# Reading an antibody interface on a Streptomyces STAS domain protein

The starting design is an antibody Fv modelled against a STAS domain-containing protein from Streptomyces. All structures and binding outcomes here are computed, and none has been checked by experiment.

Target: MTTSTSPGQQLPLAISADDERVIVTFHGVLYSSMALALEEQLQDPRLSGSREWLFDMGAVERIDLVCAYALLRVAGAAAAPSVRVTHANRRVERTLHHAGLHAVATFDA

Starting design: VH: QVQLVQSGAEVKKPGASVKVSCKASGYTFNHYGMHWVRQAPGQRPEWMGWIETALGVTKYSQKFQDRVNLTRDTSASTVFMELINLRFEDTAIYYCIRMPEDAPWGQGTLVTVSS VL: EIVLTQSPLSLPVTLGQPASISCRSSQDLLFSGGNTYLNWFQQRPGQSPRRLIYKVSNRASGVPDRFSGSGSGTDFTLRISRVEAEDIGVYYCMQSRQRPYTFGQGTRLEIK

H: and L: mark the binder's heavy and light chains, and unprefixed residues belong to the target. Numbering is sequential along each chain.

The Fv sits over the target's strand L13–D18 and the loop at D19 and E20. The heavy chain lies along the strand and reaches T25 and D56, both chains meet the acidic stretch D18–E20, and CDR-L1 covers R21, E52, S82 and R84. Each variant is compared with the working design, the best so far.

## Variant 1

Q: In CDR-H1, H:H31 rests against R46 and shares a backbone hydrogen bond with A17. What does H:H31V do?

A: Predicted binding is far weaker, and no reliable bound arrangement emerges. Branched valine may disturb the backbone pairing or fail to replace the ring against R46.

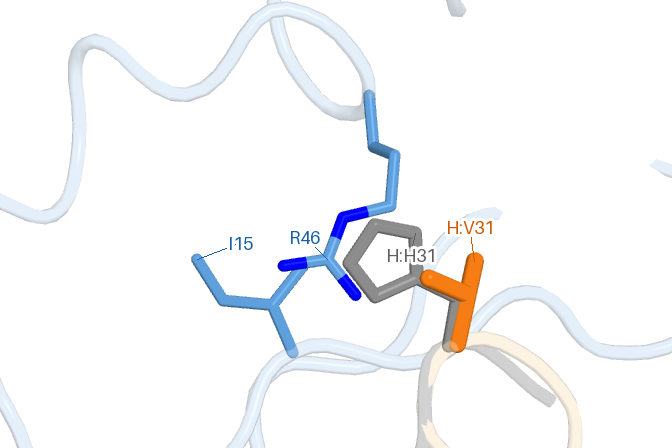
H:H31V overlaid on the earlier complex near I15 and R46, with the old side chain gray, the new one orange and target residues blue. Only one of the repeated predictions is pictured each time, with dashes for its possible hydrogen bonds; only those that persist from model to model count as bonds in the text.

## Variant 2

Q: H:P100 in CDR-H3 lies against A17, D19 and E20. How does H:P100V fare?

A: It is predicted to be tolerated, with no gain. Valine touches A17 and D18, and H:M99 gains a backbone hydrogen bond to D19, while L:Y101 loses its bond to R21. These shifts may cancel.

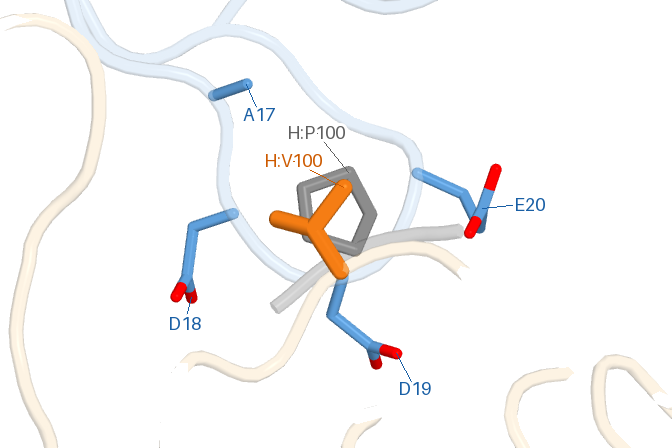
H:P100V with A17, D18, D19 and E20.

## Variant 3

Q: L:S96 in CDR-L3 hydrogen-bonds to D19 and, through its backbone, to R21. What follows from L:S96E?

A: The variant is expected to be a much weaker binder, with no dependable placement on the target. A longer, negative side chain probably crowds and repels D19.

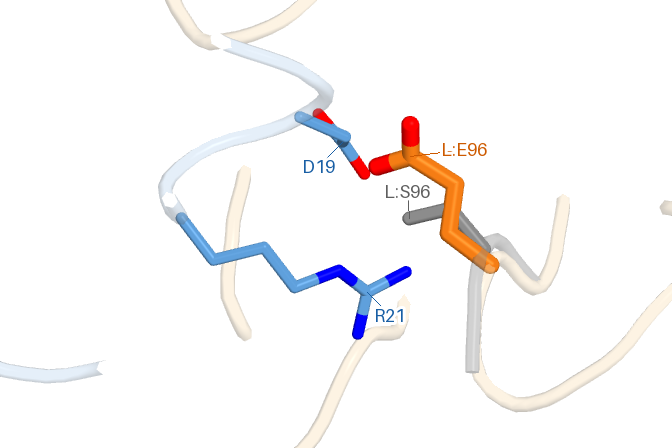
L:S96E overlaid on the earlier complex beside D19 and R21.

## Variant 4

Q: H:E52 in CDR-H2 contacts A14. What is the effect of shortening it with H:E52D?

A: It is predicted to be severely damaging, leaving the binding mode uncertain. The charge is unchanged, so glutamate's reach or its fit within the loop likely matters.

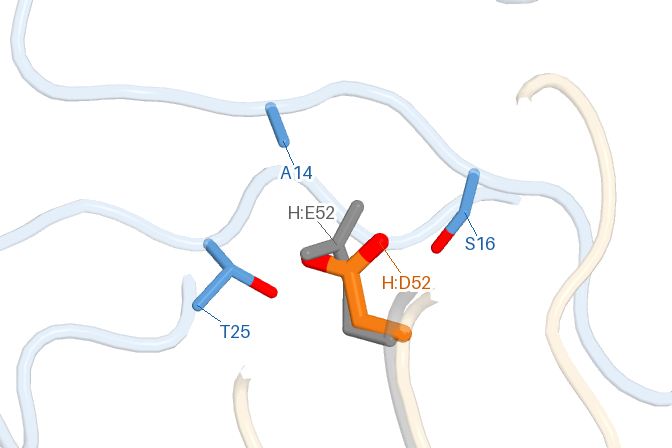
H:E52D overlaid on the earlier complex near A14, S16 and T25.

## Variant 5

Q: H:L55 in CDR-H2 nestles against L13 and A14. How does H:L55H compare?

A: It is a far poorer predicted binder and yields no convincing complex. A polar ring presumably suits this nonpolar patch less well than leucine.

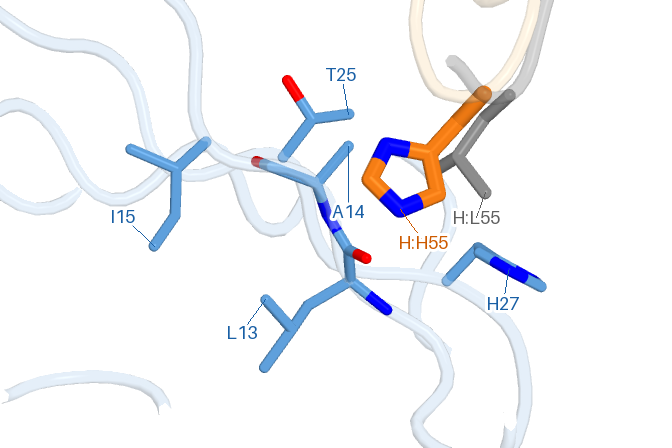
H:L55H overlaid on the earlier complex near L13, A14, I15, T25 and H27.

## Variant 6

Q: The backbone of H:E101 in CDR-H3 hydrogen-bonds to E20. What happens with H:E101H?

A: Predicted binding is much weaker. The Fv docks differently, with histidine hydrogen-bonded to the target's R51. Since the old contact used the backbone, glutamate may matter mainly for the loop's shape.

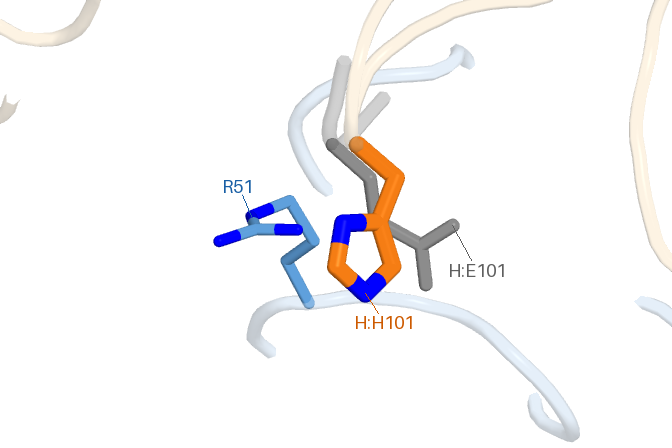
H:E101H beside the target's R51, with the earlier binder overlaid on the new arrangement.

## Variant 7

Q: H:N30 in CDR-H1 only grazes I15 and R46. What does H:N30Y bring?

A: The variant is expected to be a far weaker binder, and its position on the target is unresolved. Such light contacts do not explain the loss.

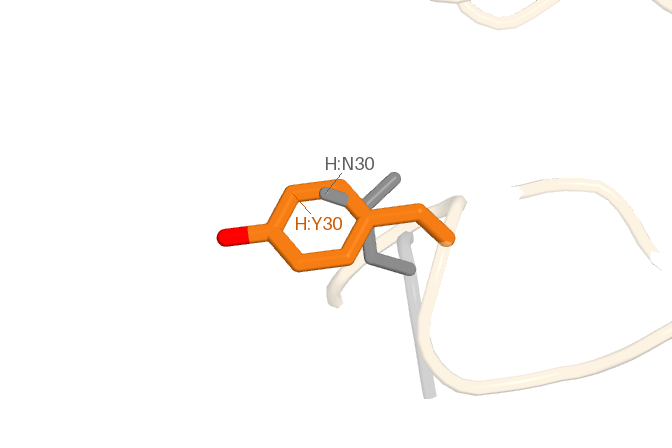
H:N30Y, with no target residue near enough to draw.

## Variant 8

Q: L:S32 in CDR-L1 hydrogen-bonds to S82. How does L:S32N perform?

A: It is a poorer predicted binder. Asparagine bonds to S82, T106 and the V83 backbone and touches R84, but L:G33 loses its backbone bond to S82. The larger side chain may displace the loop, outweighing its extra bonds.

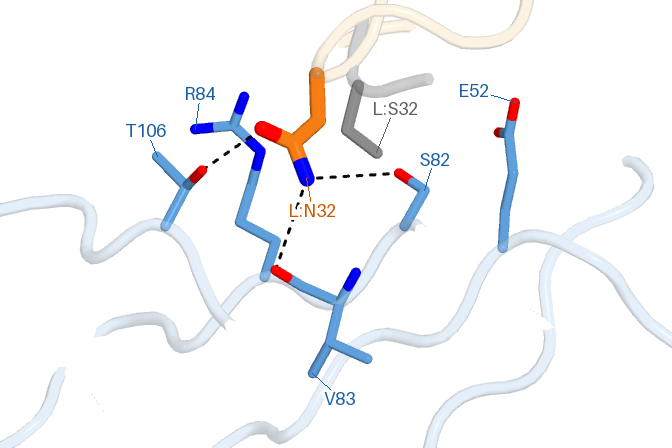
L:S32N among E52, S82, V83, R84 and T106.

## Variant 9

Q: L:R97 in CDR-L3 just brushes R21. What comes of L:R97I?

A: It is predicted to be highly damaging, and no trustworthy complex forms. The contacts offer little explanation, though branched isoleucine could distort the loop beside L:S96.

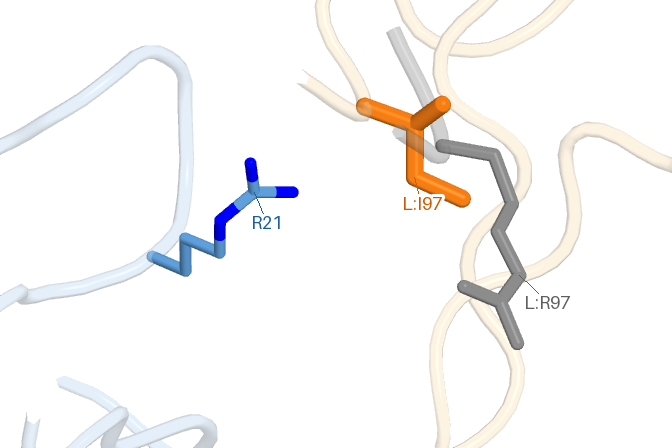
L:R97I near R21.

## Variant 10

Q: H:P100 contacts A17, D19 and E20. What if H:P100G removes its ring?

A: Predicted binding is stronger, and this becomes the working design. Glycine hardly meets D19 and E20, while L:K55 gains a salt bridge to E20. Since similarly sized valine changed little, extra room or flexibility may be what lets the acidic loop settle.

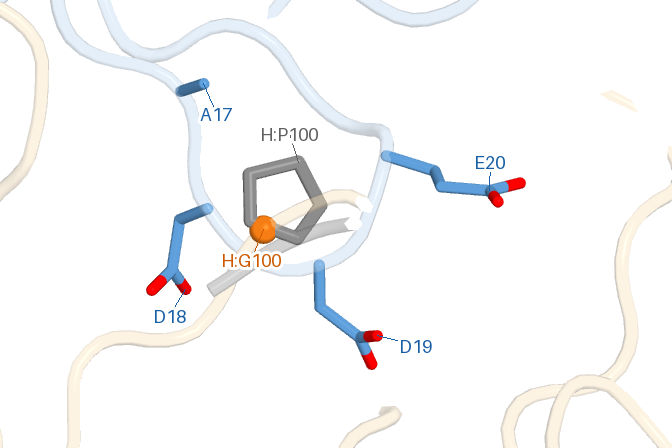
H:P100G with A17, D18, D19 and E20.

## Variant 11

Q: H:Y32 in CDR-H1 leans on A17. What does the larger ring of H:Y32W do?

A: It is predicted to be tolerated, so tyrosine stays. Tryptophan still meets A17, though the L:K55 salt bridge to E20 is lost. Extra ring area seems to add nothing against this small residue.

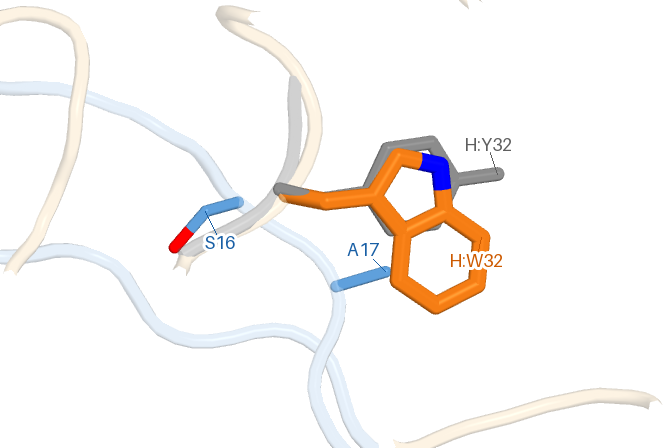
H:Y32W beside S16 and A17.

## Variant 12

Q: L:S32 now hydrogen-bonds to both S82 and R84. How does L:S32G fare?

A: The replacement is predicted to be advantageous and is carried forward. Glycine only skims E52 and S82. L:R99 switches its salt bridge from D18 to D56, while the H:L55 contact with T25 and the L:R97 backbone bond to R21 disappear. Together with the asparagine result, this suggests that compactness or flexibility matters more here than side-chain hydrogen bonds.

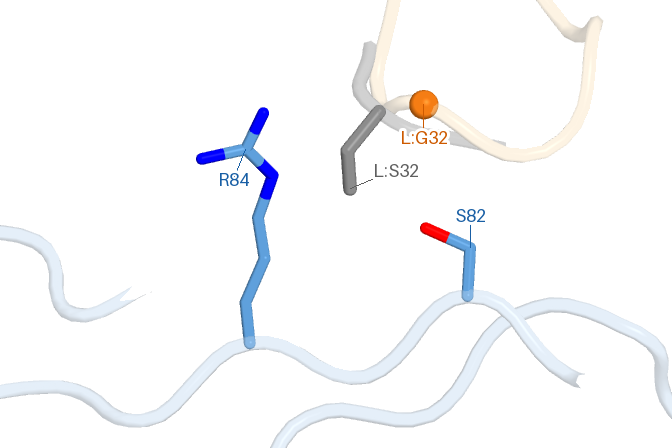
L:S32G near S82 and R84.

## Variant 13

Q: H:K59 in CDR-H2 forms a salt bridge with D56 and touches H87. What follows from H:K59H?

A: The variant is a better predicted binder and becomes the working design. Histidine hydrogen-bonds to D56 and fits against both D56 and H87, while L:F31 gains contact with L54. With L:R99 already pairing with D56, a snug polar ring may serve better than a second positive charge.

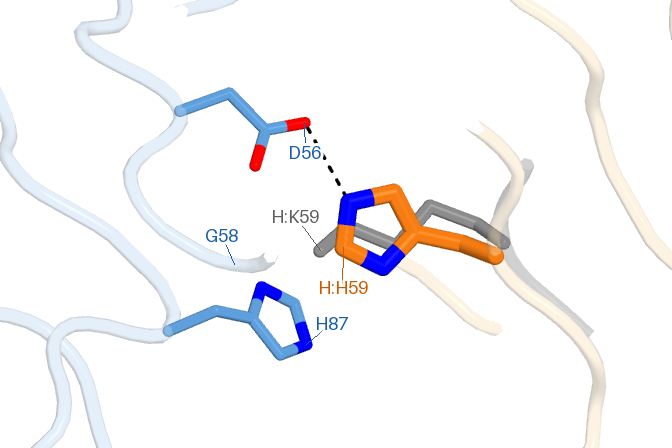
H:K59H with D56, G58 and H87.

## Variant 14

Q: L:Y37 in CDR-L1 touches D19 and E52 and hydrogen-bonds to E52. What does L:Y37D do?

A: Predicted binding is about the same, and tyrosine is retained. Aspartate forms a salt bridge with R21 but sits near the like-charged E52. That residue gains a salt bridge with L:K55 and loses backbone bonds from L:G33 and L:N35, so gains and losses plausibly balance.

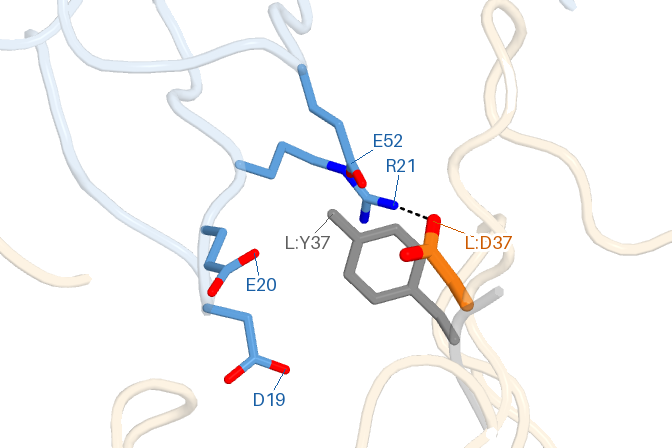
L:Y37D among D19, E20, R21 and E52.

## Variant 15

Q: H:Y32 rests on A17. What happens when H:Y32F removes its hydroxyl?

A: The change is predicted to be tolerated but is not adopted. Phenylalanine keeps the A17 contact, while H:M99 loses a backbone bond to D19. All three aromatic side chains appear adequate here.

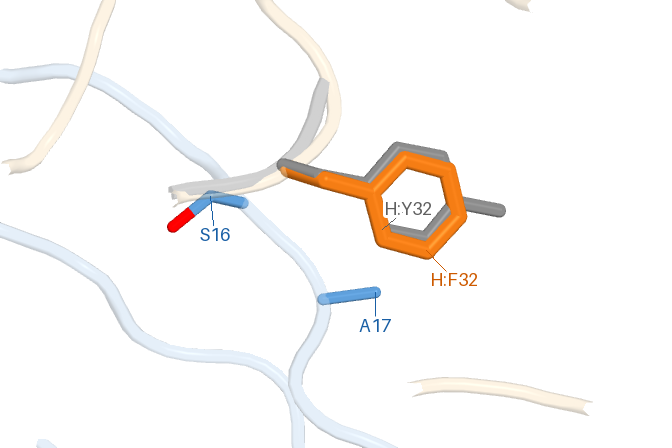
H:Y32F beside S16 and A17.

## Variant 16

Q: L:N35 in CDR-L1 lies against E52, bonding through both backbone and side chain. How does L:N35T compare?

A: It is an equally good predicted binder, and the working design stands. Threonine keeps both hydrogen bonds, which probably cushions the loss of L:F31's contact with W53 and backbone bond to R84.

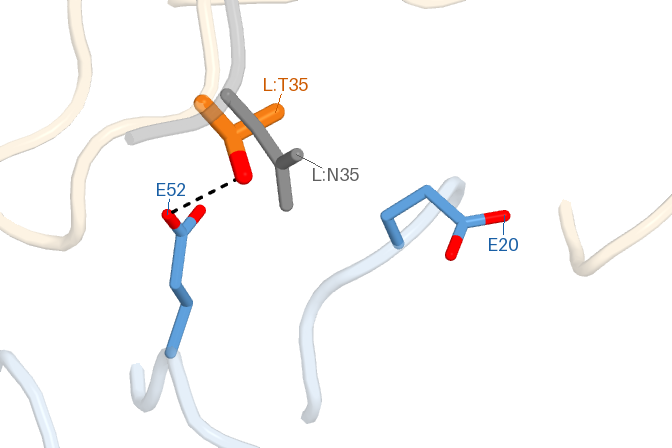
L:N35T near E20 and E52.

## Variant 17

Q: H:V57 in CDR-H2 sits against T25, H27 and A59. What is the effect of H:V57H?

A: The variant is expected to be a weaker binder. Histidine keeps T25 and A59 but loses H27, and L:F31 parts from L54. A compact nonpolar side chain seems to fit this surface better.

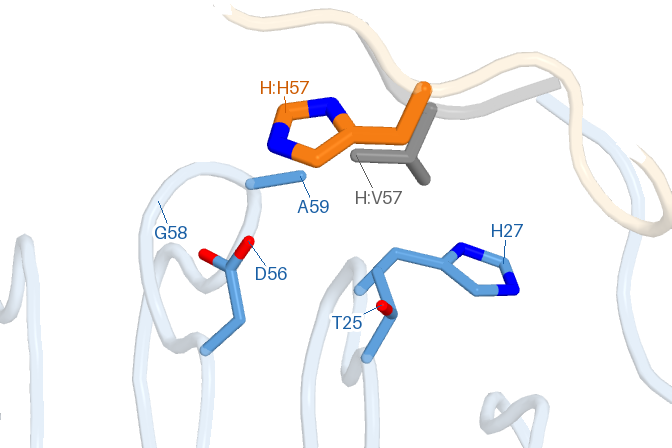
H:V57H among T25, H27, D56, G58 and A59.

## Variant 18

Q: H:L55 now touches L13, A14 and T25. What comes of H:L55E?

A: Predicted binding is far weaker, with no credible docking. As with histidine, a polar group likely makes a poor partner for L13 and A14.

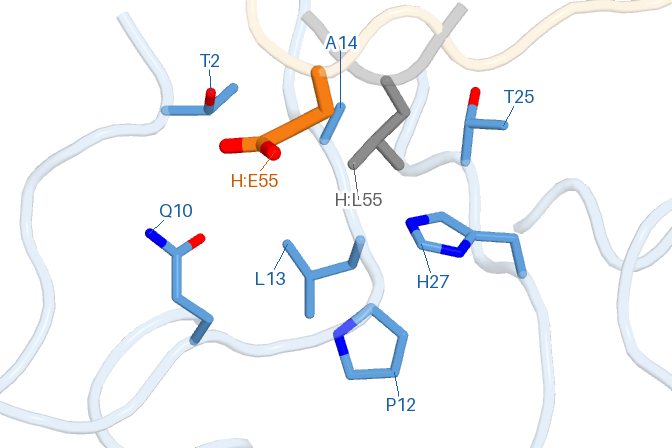
H:L55E overlaid on the earlier complex near T2, Q10, P12, L13, A14, T25 and H27.

## The final design

The best design is variant 13, carrying H:P100G, L:S32G and H:K59H. It is a far better predicted binder than the start, and its interface is modelled with confidence.

Final design: VH: QVQLVQSGAEVKKPGASVKVSCKASGYTFNHYGMHWVRQAPGQRPEWMGWIETALGVTHYSQKFQDRVNLTRDTSASTVFMELINLRFEDTAIYYCIRMGEDAPWGQGTLVTVSS VL: EIVLTQSPLSLPVTLGQPASISCRSSQDLLFGGGNTYLNWFQQRPGQSPRRLIYKVSNRASGVPDRFSGSGSGTDFTLRISRVEAEDIGVYYCMQSRQRPYTFGQGTRLEIK

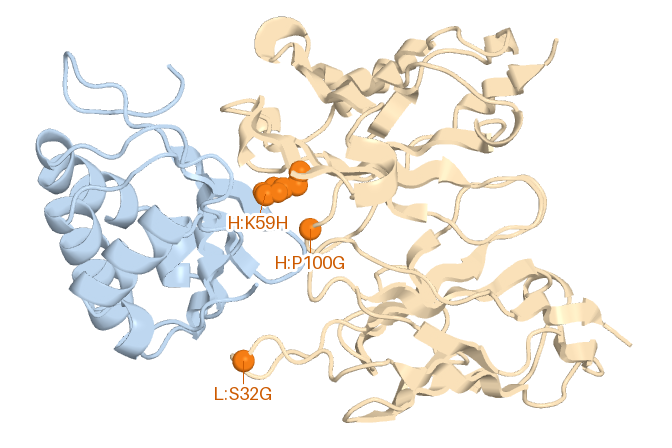
The final complex, with the target pale blue, the binder pale orange and the changed side chains as orange spheres.

## What this target wants

Along the strand from L13 to A17, the predictions favor nonpolar H:L55, full-length H:E52, H:H31 and an aromatic ring at H:32. Nearby, they favor compact H:V57 against T25 and histidine at H:59 against D56 and H87.

The acidic stretch D18–E20 is held in the model by hydrogen bonds from H:H35, L:S96 and L:Y101 and by salt bridges from L:R51 and L:K55. In CDR-L1, L:F31 covers the surface around L54 and R84, and either asparagine or threonine at L:35 can bond to E52. Glycine is preferred at H:100 and L:32, apparently for room or flexibility.

The predictions argue against polar replacements at H:55, histidine at H:57, glutamate at L:96 and asparagine at L:32. They also favor keeping H:N30, H:E101 and L:R97, since the one replacement tried at each is very costly despite little side-chain contact with the target.